Mutating a minibinder against a Phytoplasma DUF4065 protein

The target was a DUF4065 domain-containing protein from an unclassified Candidatus Phytoplasma.

Target sequence: MTQNKINIFDVANYLIEKIPSITNMKLQKLIYYAHAYHLVKQKEKLVDNTLQAWIYGPVFPELYQTFCKYSYLPLKSTEKGDFHQLTEIQKASLDQIIQRYGHLDSGDLSEQTHNEDPWLDAYNMSHDWEQNVITDQALVKFFRKVFR

Starting binder: MSRRERKEELMERFEEFTRKIRRKRRRGEITKEDVEEFLELLKEMIREFGDNIAEKFYLMYVASYHFEIFSKFRVLSAEDKEEFRELFEELLR

The two are predicted to dock like this:
Amino acid sequence: MTQNKINIFDVANYLIEKIPSITNMKLQKLIYYAHAYHLVKQKEKLVDNTLQAWIYGPVFPELYQTFCKYSYLPLKSTEKGDFHQLTEIQKASLDQIIQRYGHLDSGDLSEQTHNEDPWLDAYNMSHDWEQNVITDQALVKFFRKVFR
Amino acid sequence: MSRRERKEELMERFEEFTRKIRRKRRRGEITKEDVEEFLELLKEMIREFGDNIAEKFYLMYVASYHFEIFSKFRVLSAEDKEEFRELFEELLR
Repeated sequence: MTQNKINIFDVANYLIEKIPSITNMKLQKLIYYAHAYHLVKQKEKLVDNTLQAWIYGPVFPELYQTFCKYSYLPLKSTEKGDFHQLTEIQKASLDQIIQRYGHLDSGDLSEQTHNEDPWLDAYNMSHDWEQNVITDQALVKFFRKVFR
Repeated sequence: MSRRERKEELMERFEEFTRKIRRKRRRGEITKEDVEEFLELLKEMIREFGDNIAEKFYLMYVASYHFEIFSKFRVLSAEDKEEFRELFEELLR
């Protein structure tokens, strides 16, 4: 491995660069799928942030809060990351997810995640959504058959 | 009724609304009346939940999702868009 440090904002900035007009909602879902893909294909984390099941699908709370200031508008890159720090293997995982899902809007992505075990098994309708953690093990269990 | 009880009742109404919107989105049945209903609900939620940063983030998340759905179905008037903008600025304050 050429890089030991992982940074969700390097990943976010890559997607912002590759997908014009990406919103915070869509960013959450694409990073979710990219992380799952990377876990299955490379047996390594793409990101090391807490992932939770929120009412409209999986969310990385730290990532969400960073981009909240954009509301529903297209995102701009954050100084918290530099996508030139990503390895070619990390970029390849992101490129696969862009190819598979990058054309879907936030509603389509939300619906897709609602039909998948990692979100379904973790989701709780209570106000204490911090307990609705989606684990890496849950992702691998479900996505190994999806991302073979 | 206590504030906690009002919050719980409001959350039940919100969850019911969300389930309805999910069904209608799948069927292509989103309407301008859904926008009006959501904006009224969001205003009530801001009144009851907007006291701390975690609640504000939750409300911004809710508002952003529905804006994207309503925008996709072209049911947002210029007035609706301005109202979303004003409510979002209020939450960011």

Every structure, gain, loss and tie described here was computed rather than measured.

1. The R26I, Y65L, E68V mutant was set against the starting binder, the first incumbent, and its predicted binding was far inferior. Binder Ile26 could not keep arginine's salt bridge to target Glu111, and Leu65 fell short of target Ser110. Binder Val68 touched target Tyr72 but lacked glutamate's hydrogen bonds to target Thr23 and Ser106. Any of these losses could have contributed.

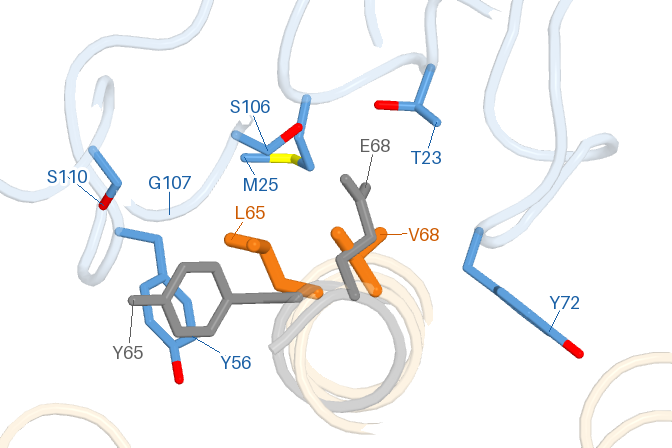
Y65L and E68V, with old side chains gray, new ones orange, and target residues including Thr23, Met25, Tyr56 and Ser106 blue. The close-ups each come from a single predicted structure, whose polar contacts are dashed; the text goes by what most predictions agree on, which may be fewer bonds.

2. M11F, Y58H, Y61K and F67L yielded a much looser predicted binder. Binder Phe11 and His58 each gained contact around target Trp129. However, binder Lys61 lost tyrosine's contacts with target Ile55 and Tyr56 and put a positive charge near target Lys29. That repulsion plausibly outweighed the added packing.

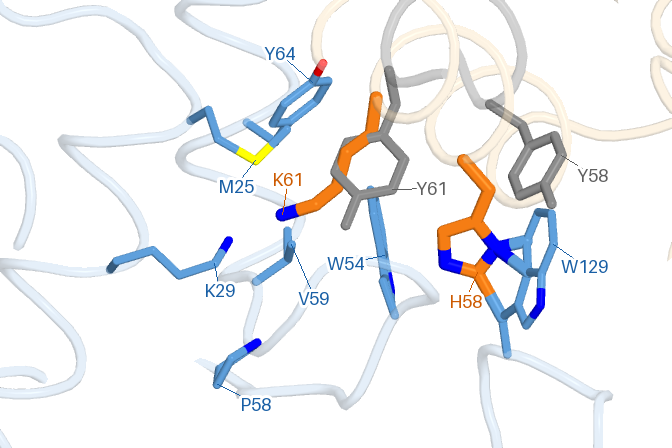
Y61K and Y58H with target Met25, Lys29, Trp54, Tyr64 and Trp129.

3. With H66M, F67M and F88Y, predicted affinity improved, and this mutant became the incumbent. Binder Phe88 had contacted only target Ser71, whereas Tyr88 also lay against target Cys68 and Lys69 and hydrogen-bonded to the Cys68 backbone. Binder Met67 stayed on target Tyr72, while Met66 only grazed target Tyr56. The individual contributions could not be separated.

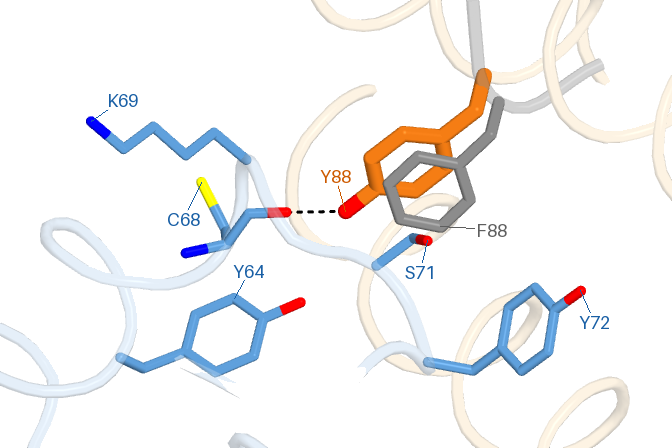
F88Y with target Cys68, Lys69, Ser71 and Tyr72.

4. When F49M, V62I and S64A were applied, predicted binding stayed flat, and the incumbent stood. Binder position 49, in a loop, had no lasting target contact either way. Binder Ile62 and Ala64 rested on target Tyr56 and Ser71 respectively, as their predecessors had, consistent with conservative substitutions.

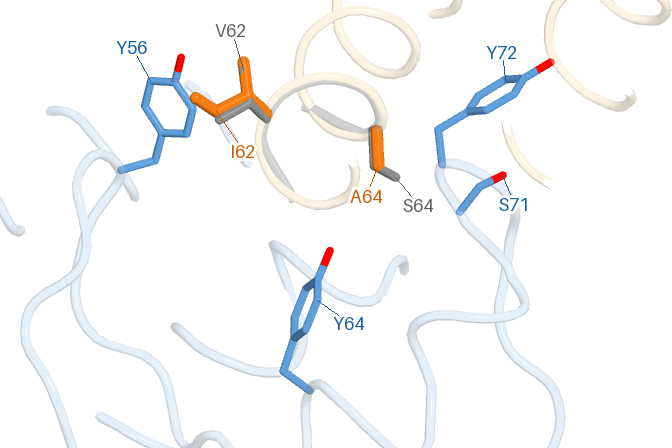
S64A and V62I with target Tyr56, Tyr64, Ser71 and Tyr72.

5. R25P, F57L, F84H and L92E were predicted to disfavor complex formation. Binder Pro25 gave up arginine's salt bridges to target Asp105 and Asp108, and proline also tends to disrupt helices. Binder Glu92 largely lost leucine's contact with target Lys69, despite the opposite charges. A new hydrogen bond from binder His84 to target Ser71 apparently did not compensate.

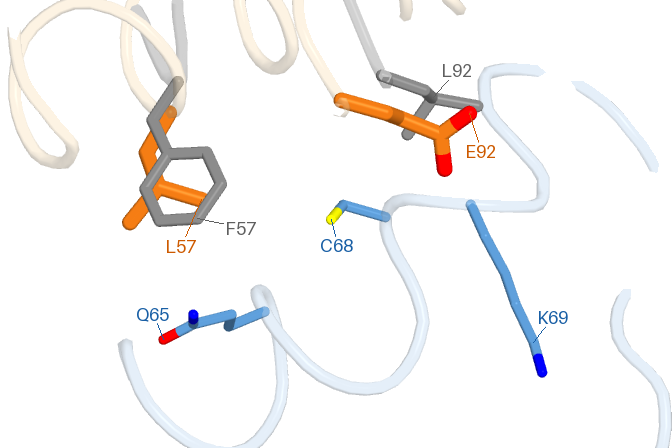
F57L and L92E with target Gln65, Cys68 and Lys69.

6. Binding was modelled for M11A, F57R and Y88F, which neither helped nor hurt. Binder Ala11 lost touch with target His127, and Arg57 contacted target Trp54 instead of Gln65. Binder Phe88 kept tyrosine's packing without the hydrogen bond to target Cys68, suggesting that the hydroxyl was dispensable.

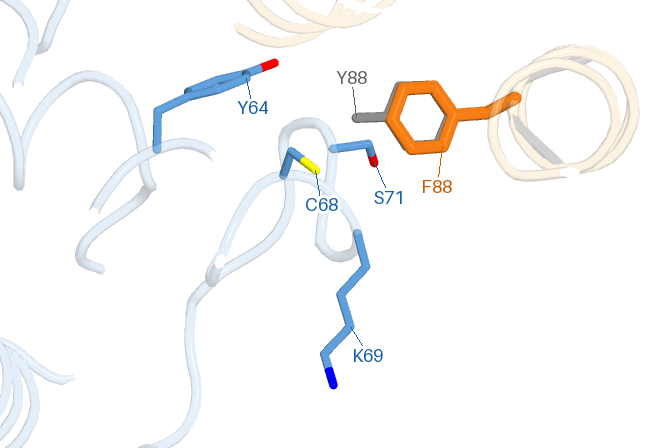
Y88F with target Tyr64, Cys68, Lys69 and Ser71.

7. The Y61Q, M66Q, E68N mutant was predicted to bind less well than the incumbent. Binder Gln61 covered less of the target than tyrosine, losing Met25, Ile55, Val59 and Trp129, while position 66 remained marginal. Binder Asn68, shorter than glutamate and uncharged, no longer hydrogen-bonded to target Thr23 and Ser106, repeating a loss seen in the first mutant.

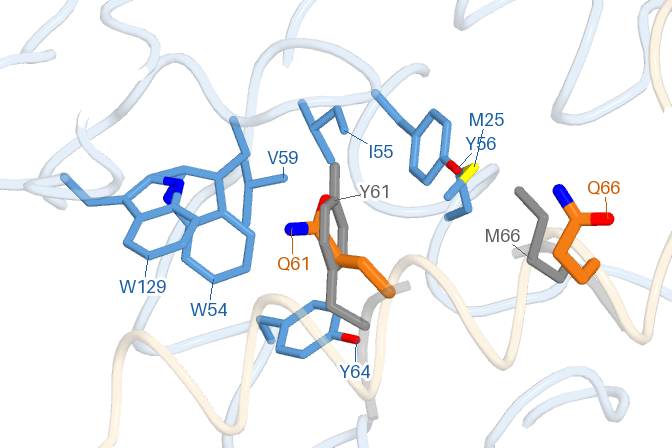
Y61Q and M66Q with target Met25, Trp54, Ile55, Tyr56 and Tyr64.

8. R22M, V62K, L76M and Y88V gave a looser binder in the prediction. Binder Met22 lost arginine's salt bridge to target Glu111 and its hydrogen bonds to target Ser110 and His114. Binder Val88 was too short to reach the target patch around Cys68 and Ser71. Binder Lys62 and Met76 stayed in contact, so suspicion fell on positions 22 and 88.

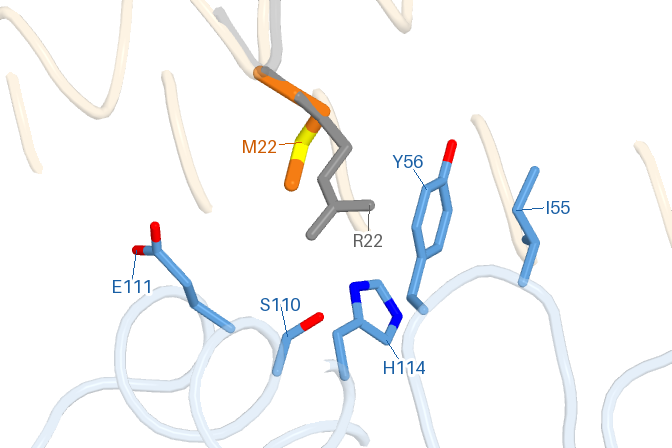
R22M with target Tyr56, Ser110, Glu111 and His114.

9. With T18S, Y61H, L76A and F84M, predicted affinity was maintained, leaving the incumbent in place. Binder Ala76 and Met84 both withdrew from target Tyr72, while Ser18 gained a hydrogen bond to target Tyr56. Binder His61 made fewer contacts than tyrosine but kept the backbone hydrogen bond to target Tyr64. A large ring at position 61 therefore seemed optional.

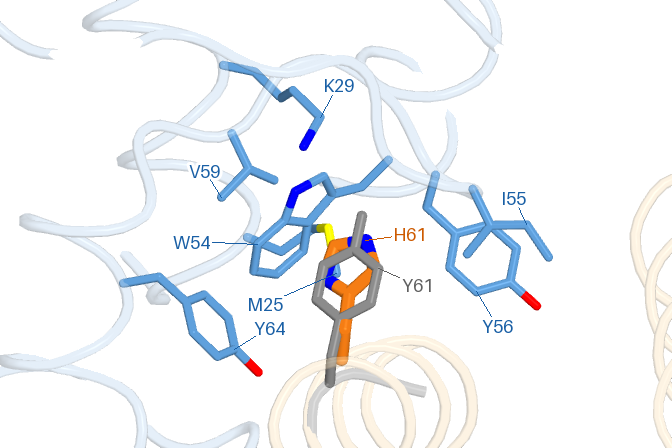
Y61H with target Met25, Trp54, Tyr56 and Tyr64.

10. When R22A, V62I and M67Y were introduced, computed binding stayed level, and none was kept. Binder Tyr67 replaced methionine against target Tyr72, and Ile62 only brushed target Tyr56. Binder Ala22 shed all of arginine's target contacts. Unless other changes compensated, Arg22 mattered less than it appeared to, which made Y88V the likelier liability in mutant 8.

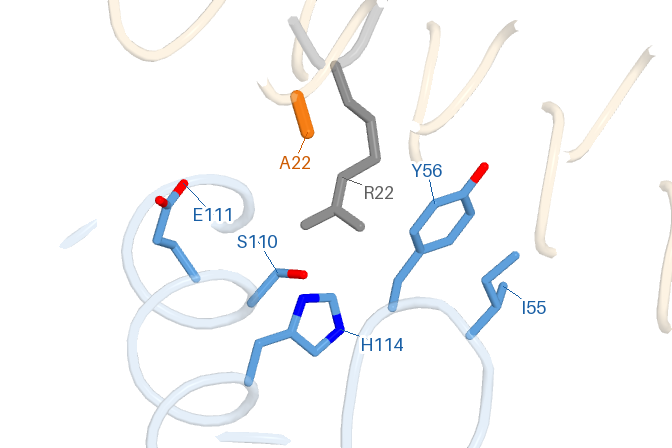
R22A with target Tyr56, Ser110, Glu111 and His114.

11. M11F, E68V and S71I likely disfavored complex formation, according to the prediction. Binder Phe11 lost methionine's contact with target His127, and Ile71 lost serine's contact with target Tyr72. Binder Val68 again offered no polar group to target Thr23 and Ser106. Every replacement of binder Glu68 had accompanied a predicted decline, suggesting that those hydrogen bonds mattered.

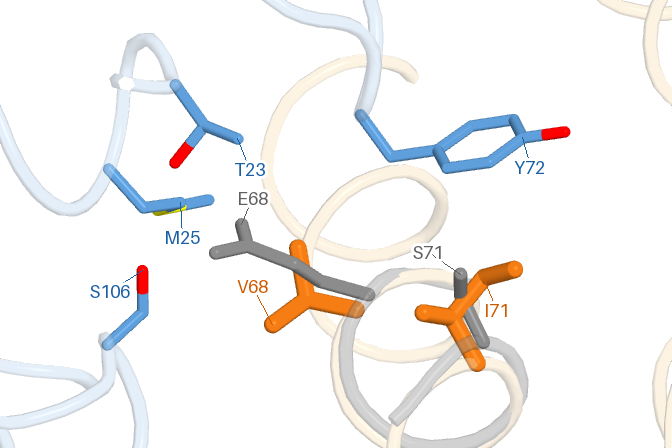
E68V and S71I with target Thr23, Met25, Tyr72 and Ser106.

12. Binding was computed for T18S, V62I, M67R and Y88F, which made little difference and were not retained. Binder Ser18 and Ile62 only skimmed target Tyr56, while Arg67 added a hydrogen bond to target Tyr72. Binder Phe88 lost the hydrogen bond to target Cys68 but lay against target Ser71 and Tyr72. Once more, an aromatic ring seemed sufficient there.

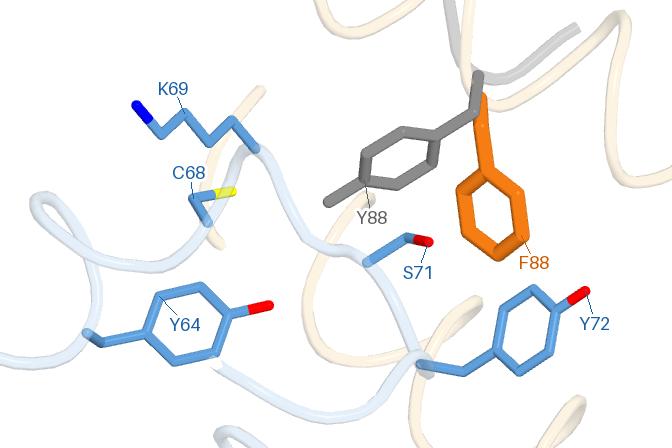
Y88F with target Cys68, Lys69, Ser71 and Tyr72.

13. The Y65D, M67A, Y88R mutant fell far below the incumbent in predicted binding. Binder Asp65 lost tyrosine's reach to target Ser106 and Gly107 and placed a charge against target Met25 and Tyr56, probably at a desolvation cost. Binder Ala67 still touched target Tyr72. Binder Arg88 kept the hydrogen bond to target Cys68 but lost the ring's packing on target Cys68 and Lys69.

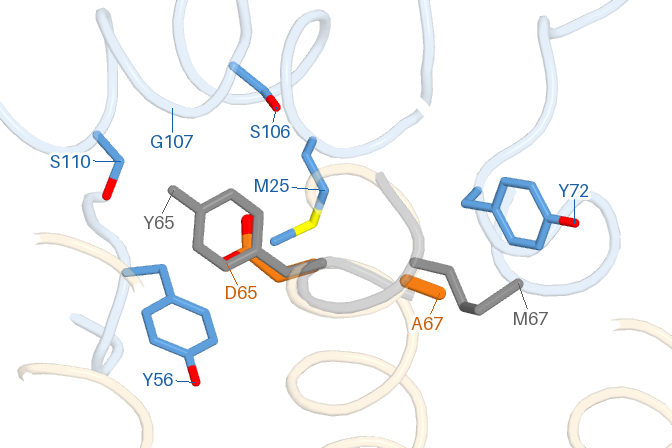
Y65D and M67A with target Met25, Tyr56, Tyr72, Ser106 and Gly107.

14. F14V, Y61D, S64A and K81R yielded a tighter predicted binder, the new incumbent. Binder Asp61 kept only the contact with target Trp54 and the backbone hydrogen bond to target Tyr64. Its charge may have suited nearby target Lys29, although no salt bridge appeared. Binder Ala64 added contact with target Tyr72, and Glu15 newly engaged target Ile55, Tyr123 and Met125. Binder Val14 and Arg81 made only glancing contacts. The contacts alone did not clearly explain the gain.

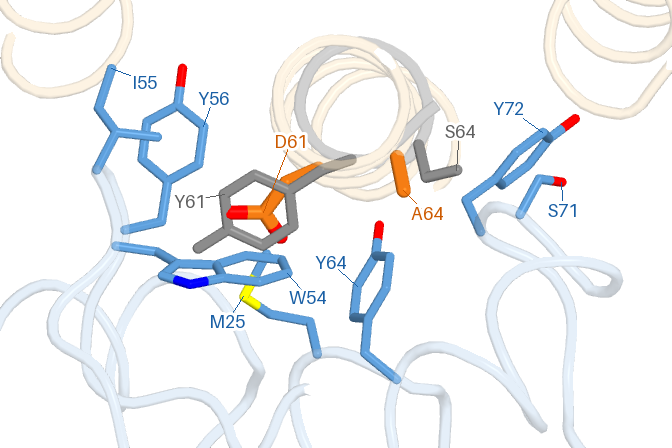
Y61D and S64A with target Trp54, Tyr56, Tyr64, Ser71 and Tyr72.

15. With A54V, D61Y, M67I and F84N, predicted affinity worsened, and the incumbent remained. Binder Val54 and Ile67 stayed on target Trp129 and Tyr72 respectively, but Asn84 lost phenylalanine's contact with target Tyr72. Binder Tyr61 regained broad packing, while neighboring Phe57, Tyr58 and Met60 each lost some. Bulk at position 61 may thus have come at its neighbors' expense, though the reversal was not tested alone.

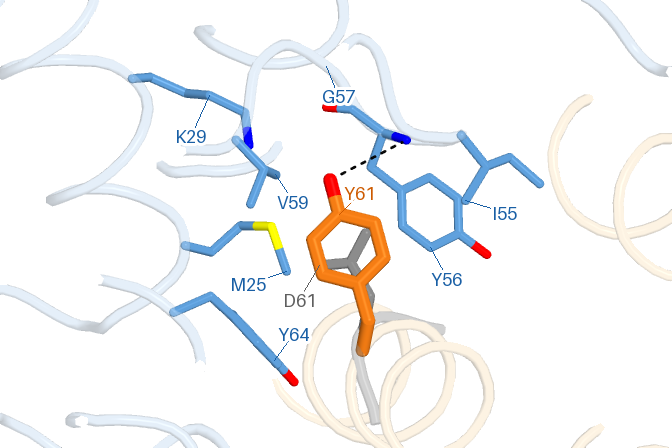
D61Y with target Met25, Lys29, Ile55, Tyr56 and Tyr64.

Mutant 14 was the best predicted binder overall, carrying F14V, Y61D, S64A, H66M, F67M, K81R and F88Y relative to the start.

Final binder: MSRRERKEELMERVEEFTRKIRRKRRRGEITKEDVEEFLELLKEMIREFGDNIAEKFYLMDVAAYMMEIFSKFRVLSAEDREEFRELYEELLR

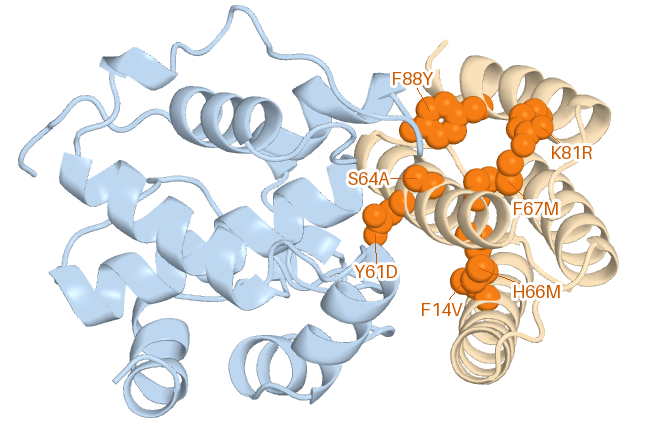
The whole final complex, with the target pale blue, the binder pale orange and side chains that differ from the start as orange spheres.

The predictions favored an interface carried mainly by the binder's third helix, with support from the first and fourth. Because mutations always came in groups, each preference was an inference. The most consistent were for binder Tyr65 against target Met25 and Tyr56, binder Glu68 hydrogen-bonding to target Thr23 and Ser106, and an aromatic ring at binder position 88 beside target Ser71. Binder Arg25 and Arg26 suited the acidic target patch of Asp105, Asp108 and Glu111, whereas Arg22 seemed replaceable. Binder position 61 did best with aspartate and accepted histidine or tyrosine, position 64 suited a small side chain, and position 67 tolerated methionine, tyrosine or arginine.

The predictions argued against lysine at binder position 61 near target Lys29, proline at 25, leucine or aspartate at 65, valine or asparagine at 68, polar replacements at 84, and valine or arginine at 88.